A phenylalanine on the C-terminal helix of the bacterial toxin HigB-2 sat in the midst of the site considered here, with a small hydrophobic sheet on one side and polar helix surface on the other. The binder was a 66-residue minibinder with three helices.

Target: MKSIFVESTIFEKYRESYLTDDEFSLFQAELMSDPKKGEVIQGTGGLRKIRVAGKDKGKRGGSRVIYYFLDDLQRFYLLTIYSKNEMSDLTADQKKQLKAFMEAWRNEQS

Starting binder: MTEEEEAKKLYEEEVKRLGPALEYLKKEGLTAADIAAYRLMAMSDGLDYRDYTFEELYKKYKYKKR

This is the structural model for those sequences.
Amino acid sequence: MKSIFVESTIFEKYRESYLTDDEFSLFQAELMSDPKKGEVIQGTGGLRKIRVAGKDKGKRGGSRVIYYFLDDLQRFYLLTIYSKNEMSDLTADQKKQLKAFMEAWRNEQS
Amino acid sequence: MTEEEEAKKLYEEEVKRLGPALEYLKKEGLTAADIAAYRLMAMSDGLDYRDYTFEELYKKYKYKKR
């Protein structure tokens, strides 16, 4: 079964500012070959963060994508994309809230 | 309250929020990825997304430029 990418409207709106179409295609291929390459954000119920080389490569690193991989369906949910320092670290309370949501969402899909 | 009891309470609260959010998603042609994404946007701005319906968060952020 081929992997499927579901983009949030946030990711869809912002992607062009961070990645060319070719860079995005390479990123998608990388994820398909190694879906769990992104580091799990501890305490969030399975959200992952991955660095991606893009238009702003070289100065402070590339872009970051937050995504979720649903193994049962071989499906990626691409949630948001940002540069270094555009997004603060999640607090412990925020991670707990996300975990509760991720568990509810997973159970709804089963 | 134990960690397990807290997690169960948070989960049950999220289940209550999820139903109305899913109905709005269907109406707008959105996916559950949008619930997560818009909540992340709110968290990044220091807002508690629990103070908003998903419809409110969607309207707040769908036209915002980064």
């Amino acid at each position: 079964m081929k992997s499927i990418f579901v983009e949030s409207t946030i990711f869809e709106k912002y992607r062009e500012s961070y990645l060319t179409d070719d860079e995005f295609s390479l990123f998608q291929a990388e994820l398909m070959s190694d879906p769990k390459k992104g580091e799990v954000i501890q305490g969030t119920g399975g959200l992952r963060k991955i660095r991606v080389a893009g238009k702003d490569k070289g100065k402070r690193g590339g872009s970051r994508v937050i995504y979720y991989f649903l193994d049962d369906l071989q499906r990626f949910y691409l949630l948001t994309i940002y540069s270094k320092n555009e997004m603060s670290d999640l607090t412990a309370d925020q991670k707990k809230q996300l975990k509760a949501f991720m568990e509810a969402w997973r159970n709804e899909q089963s | 309250m134990t960690e397990e009891e807290e997690a169960k309470k948070l989960y049950e609260e999220e289940v209550k929020r999820l139903g109305p959010a899913l109905e709005y998603l269907k109406k707008e042609g959105l996916t559950a990825a949008d619930i997560a994404a818009y909540r992340l946007m709110a968290m990044s701005d220091g807002l508690d997304y629990r103070d908003y319906t998903f419809e409110e968060l969607y309207k707040k952020y769908k036209y915002k430029k980064r």

All structures and binding effects were computed, and none was measured. In the starting model, the binder's first helix lay along the target helix bearing that phenylalanine, F101. Its second helix crossed the target's I10 and L79, and its tail reached the target's K13, Y14 and Y18. Each variant was built on the incumbent, the best design so far, and compared with it. Throughout, swapped residues belong to the binder and their contact partners to the target.

S44N replaced a second-helix serine that only grazed the target's E86 and M87. Predicted affinity rose, and the variant became the incumbent. N44 rested against M87 and hydrogen-bonded to the backbone of E86 and S88. The longer amide probably reached loop atoms that serine could not.

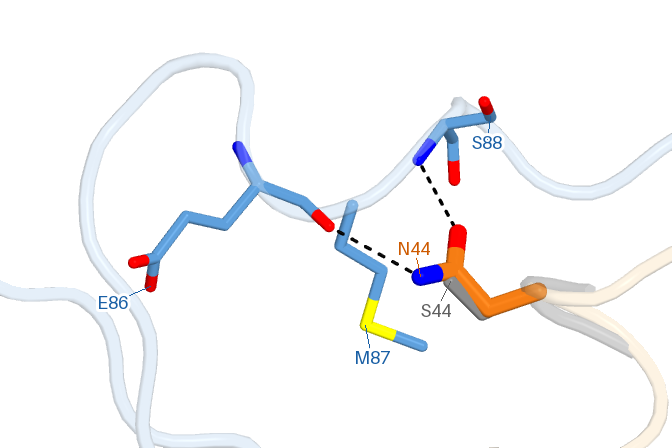
S44N beside target E86, M87 and S88, with the old side chain gray, the new one orange and the target blue. Here and below, any dashes link polar atoms that lie close in one sampled model; only those that persist from model to model count as bonds in the text.

E14D shortened a first-helix glutamate lying against the target's A100 and F101. The modelled interface deteriorated sharply, so E14 stayed. D14 scarcely reached F101, and the binder's Y11 lost its hydrogen bond to N107. Since the charge was unchanged, the missing methylene probably mattered for seating this helix.

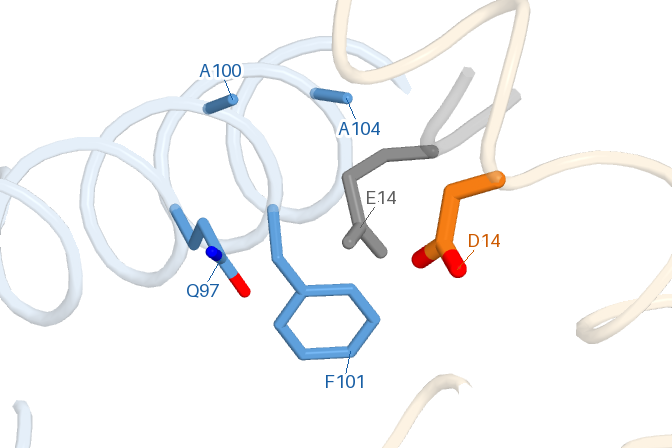
E14D with target Q97, A100, F101 and A104.

D34T and Y58L came together. In the second helix, D34 had touched the target's S8 and hydrogen-bonded to T9, including its backbone; in the third, Y58 had merely brushed T9. The variant was expected to be a much weaker binder and was dropped. It could not be placed reliably on the target, and the loss could not be assigned to either swap from this variant alone.

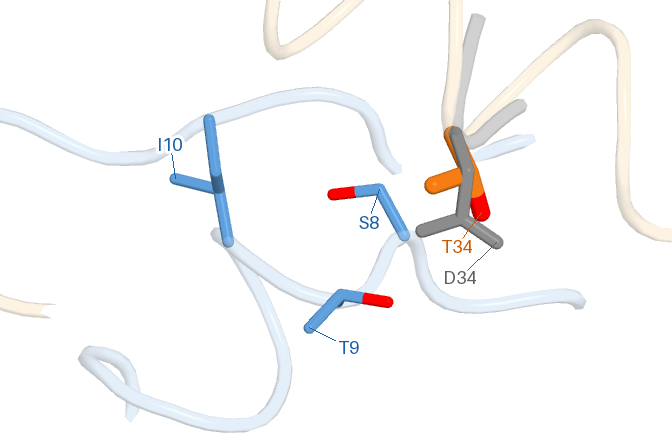
D34T with target S8, T9 and I10.

K62Q changed a third-helix lysine whose backbone hydrogen-bonded to the target's K13. The modelled interaction got weaker, and lysine was retained. Q62 kept that bond, but the binder's Y61 lost its own to K13, and the binder's R66 lost one to Y18. The swap may have unsettled the tail indirectly.

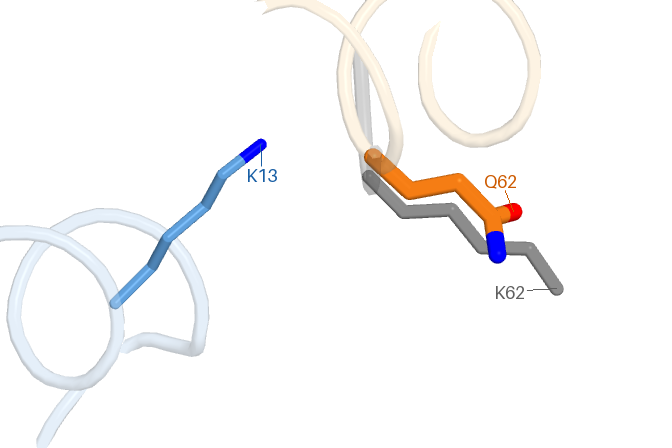
K62Q beside target K13.

Y11M was paired with A37Y. In the first helix, Y11 had lain against the target's E103 and A104 and hydrogen-bonded to N107; in the second, A37 had nestled against I10 and L79. Predicted affinity fell steeply, and neither swap was kept. M11 retained only A104. Y37 added T80, while the binder's L40 lost I66 and L79. A missing hydroxyl, crowding by the new ring, or both could have been responsible.

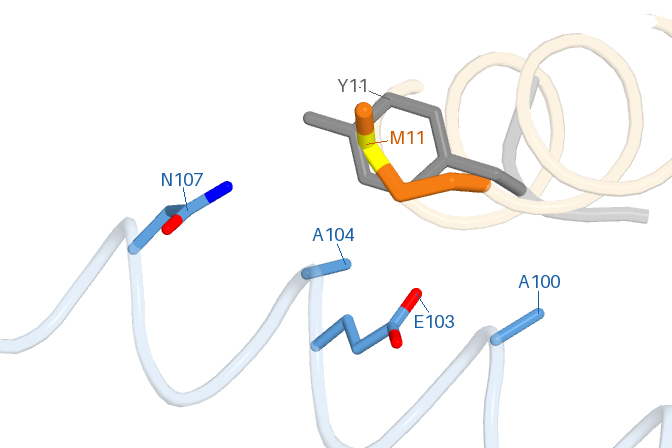
Y11M with target A100, E103, A104 and N107.

The next variant combined A37E, at the alanine facing the target's I10 and L79, with R66K. That terminal arginine had touched Y14 and hydrogen-bonded to Y18, T80 and the backbone of I81. The pair was predicted to impair binding severely and was discarded. No dependable bound arrangement emerged. Burying a carboxylate is costly, and lysine offers fewer hydrogen-bond donors than arginine, but the two effects were not separated.

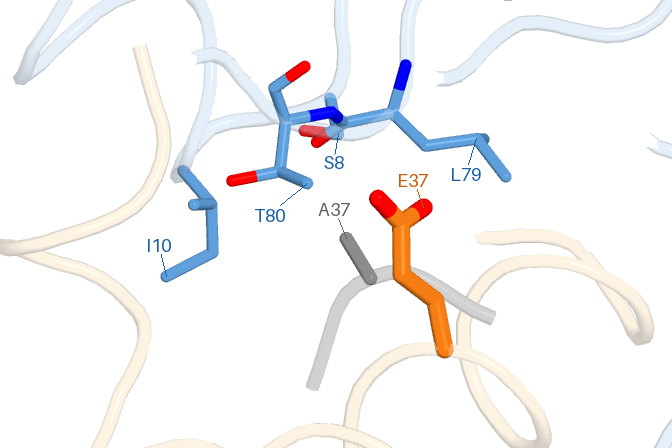
A37E, laid onto the earlier design's pose, with target S8, I10, L79 and T80.

A33V and A36G altered two second-helix alanines, the first touching the target's S8 and Y77, the second L79. The modelled interface improved, and both swaps entered the incumbent. V33 kept the old contacts and added L79 and W105, while G36 only skimmed L79 and F101. Valine may have filled hydrophobic space and glycine made room, though neither was tested alone.

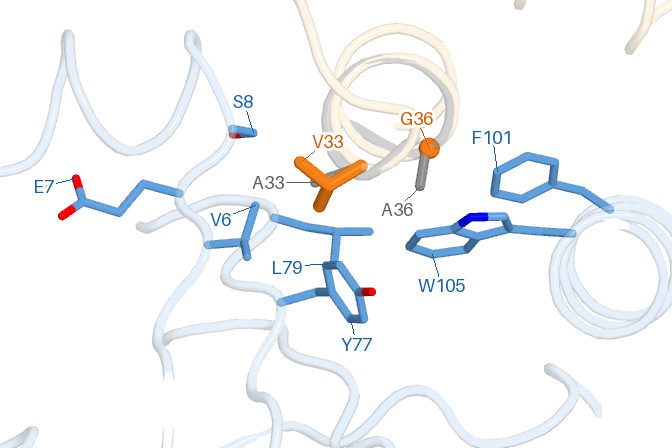
A33V and A36G with target V6, E7, S8, Y77, L79, F101 and W105.

Y58L, by itself this time, removed the tyrosine that brushed the target's T9. The modelled interaction got much weaker, and the incumbent stood. L58 made no lasting contact with the target. So faint an original contact did not explain the loss; the ring may have supported the binder's own fold. This swap could also have accounted for the earlier loss with D34T, leaving that swap's effect unknown.

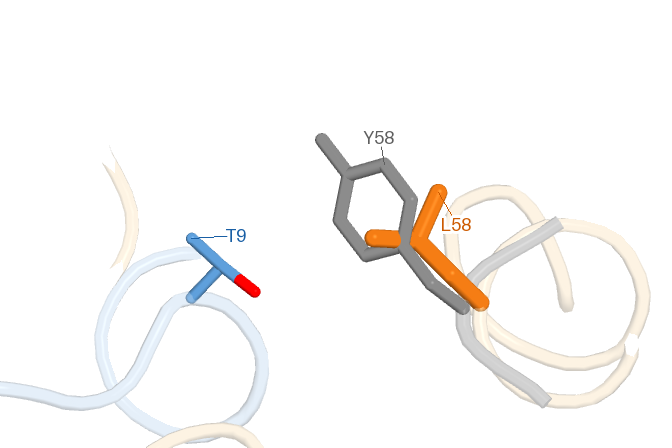
Y58L beside target T9.

E14D returned alongside L22S, both in the first helix. E14 had touched the target's A100 and F101, and L22 had leaned on E108. The variant was expected to be a far weaker binder and was set aside. D14 again hardly met F101, S22 had no persistent partner, and the binder's Y11 again lost N107. E14D alone had done similar damage, so the contribution of L22S was unclear.

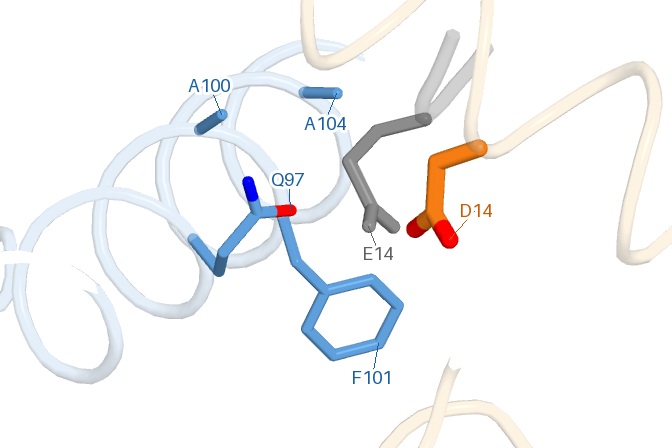
E14D with target Q97, A100, F101 and A104.

Y63N replaced a tail tyrosine in marginal contact with the target's K13. Predicted affinity held about level, and the swap was not adopted. N63 was equally marginal, suggesting that the ring contributed little.

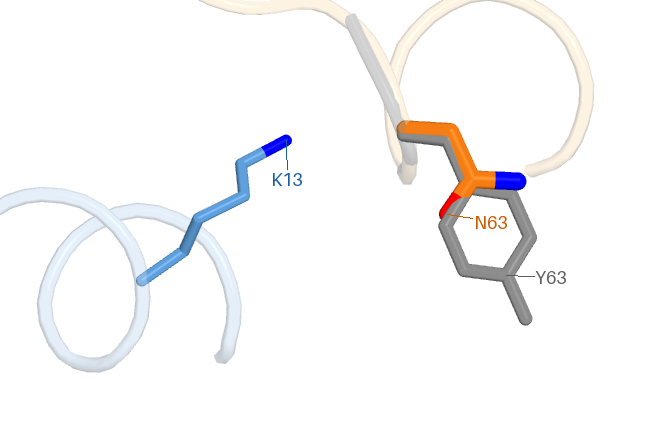
Y63N beside target K13.

R39Y exchanged a second-helix arginine that just reached the target's F101. It was predicted to improve binding and joined the incumbent. Y39 settled against F101, and the binder's R66 regained a hydrogen bond to Y18. An aromatic ring probably suited the phenylalanine better than a flexible, charged side chain had.

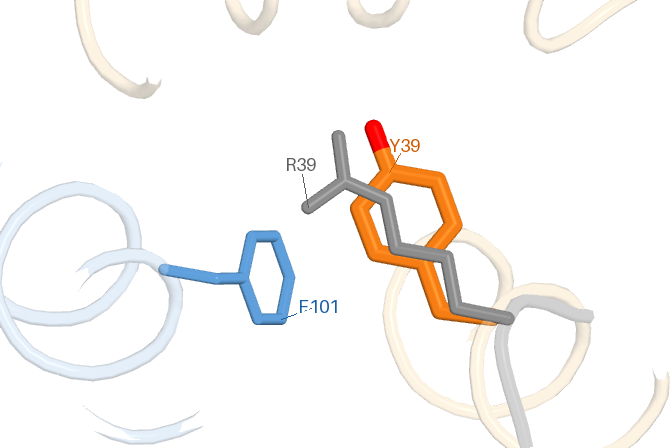
R39Y beside target F101.

R50S trimmed a loop arginine that lay against the target's Q97. Predicted affinity fell, so arginine remained. S50 made only glancing contact, and a new hydrogen bond from the binder's D48 to Q97 did not make up the difference. The long side chain had probably covered useful surface.

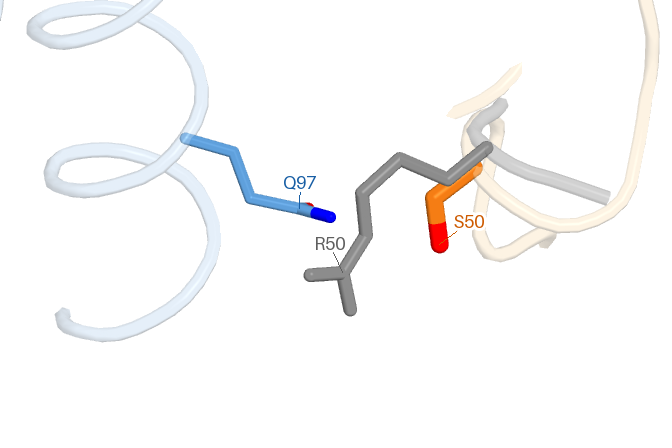
R50S beside target Q97.

L40M changed a second-helix leucine touching the target's I66, L79 and M87. The modelled interaction was essentially unchanged, and leucine stayed. M40 kept only I66 of those partners, so this hydrophobic patch seemed to tolerate some variation in shape.

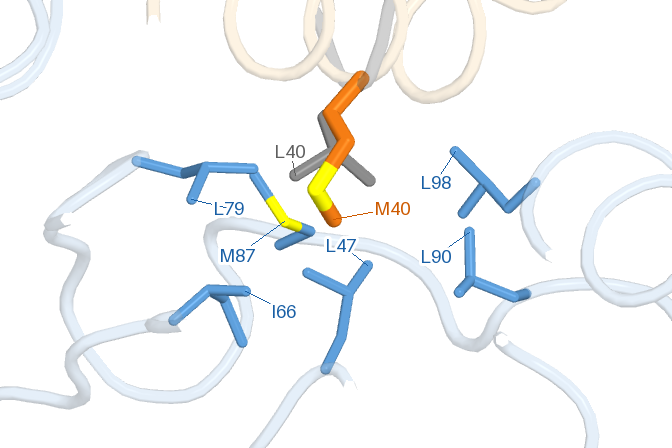
L40M with target L47, I66, L79, M87, L90 and L98.

Y63N was tried again, now with Y39 present, at the tyrosine skirting the target's K13. The modelled interface neither improved nor deteriorated appreciably, and Y63 was kept. N63 still only grazed K13, consistent with a peripheral position.

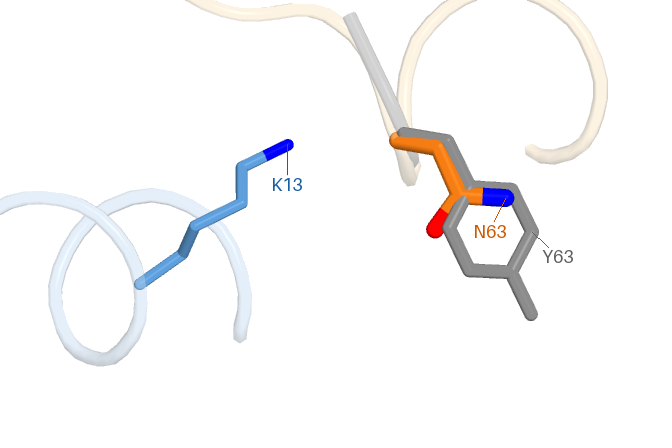
Y63N next to target K13.

G36P replaced the second-helix glycine that skimmed the target's L79 and F101. The variant was expected to bind about as well as the incumbent and did not displace it. P36 pressed against L79, F101, M102 and W105, but the binder's A32 lost W105 and its L40 lost M87. Those losses, or proline's strain on a helix, may have offset the added packing.

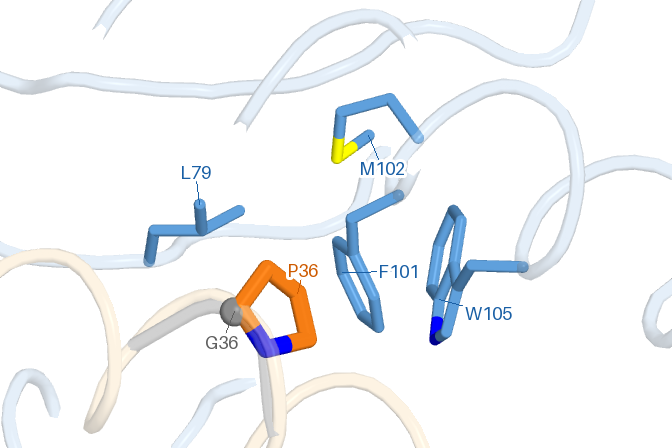
G36P with target L79, F101, M102 and W105.

E14Y put a ring in place of the glutamate lying against the target's A100 and F101. Predicted affinity fell markedly, and glutamate was retained. The binder's Y14 touched F101 and A104 but not A100. Both a shorter and a bulkier residue had now lost A100, suggesting that this spot needed glutamate's particular length and shape.

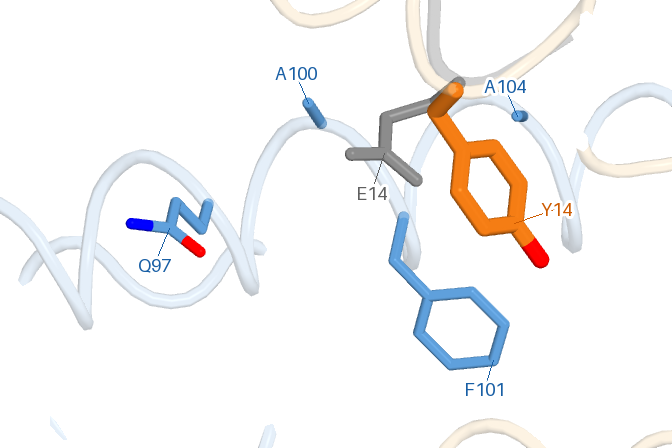
E14Y with target Q97, A100, F101 and A104.

The best design carried A33V, A36G, R39Y and S44N, all in the second helix. It had a confidently modelled interface and was expected to be a much stronger binder than the start.

Final binder: MTEEEEAKKLYEEEVKRLGPALEYLKKEGLTAVDIGAYYLMAMNDGLDYRDYTFEELYKKYKYKKR

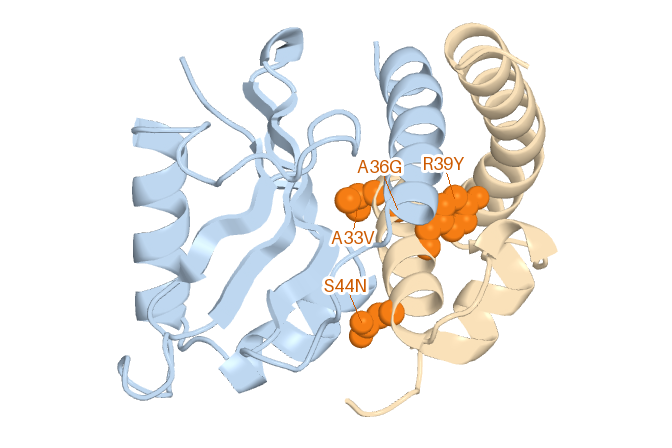
The final complex, with the target pale blue, the binder pale orange and side chains differing from the start as orange spheres.

The predictions favored a second helix fitted closely to the target's hydrophobic surface: valine at binder position 33 together with glycine at 36 near L79, tyrosine at 39 against F101, and leucine or methionine at 40 by I66. At the edges they favored asparagine at 44 for the backbone of the target's E86 and S88, and the long arginine at 50 over Q97. The binder's Y11, D34 and R66 supplied hydrogen bonds and its A37 fitted against I10 and L79, although these four were only changed in pairs.

The changes to avoid, by the same predictions, were shortening or enlarging the binder's E14, replacing its Y58 with leucine or its K62 with glutamine, and cutting R50 back to serine. Bulk or charge at binder position 37 remained suspect. Extra contacts, as proline at 36 showed, did not guarantee a better modelled interface.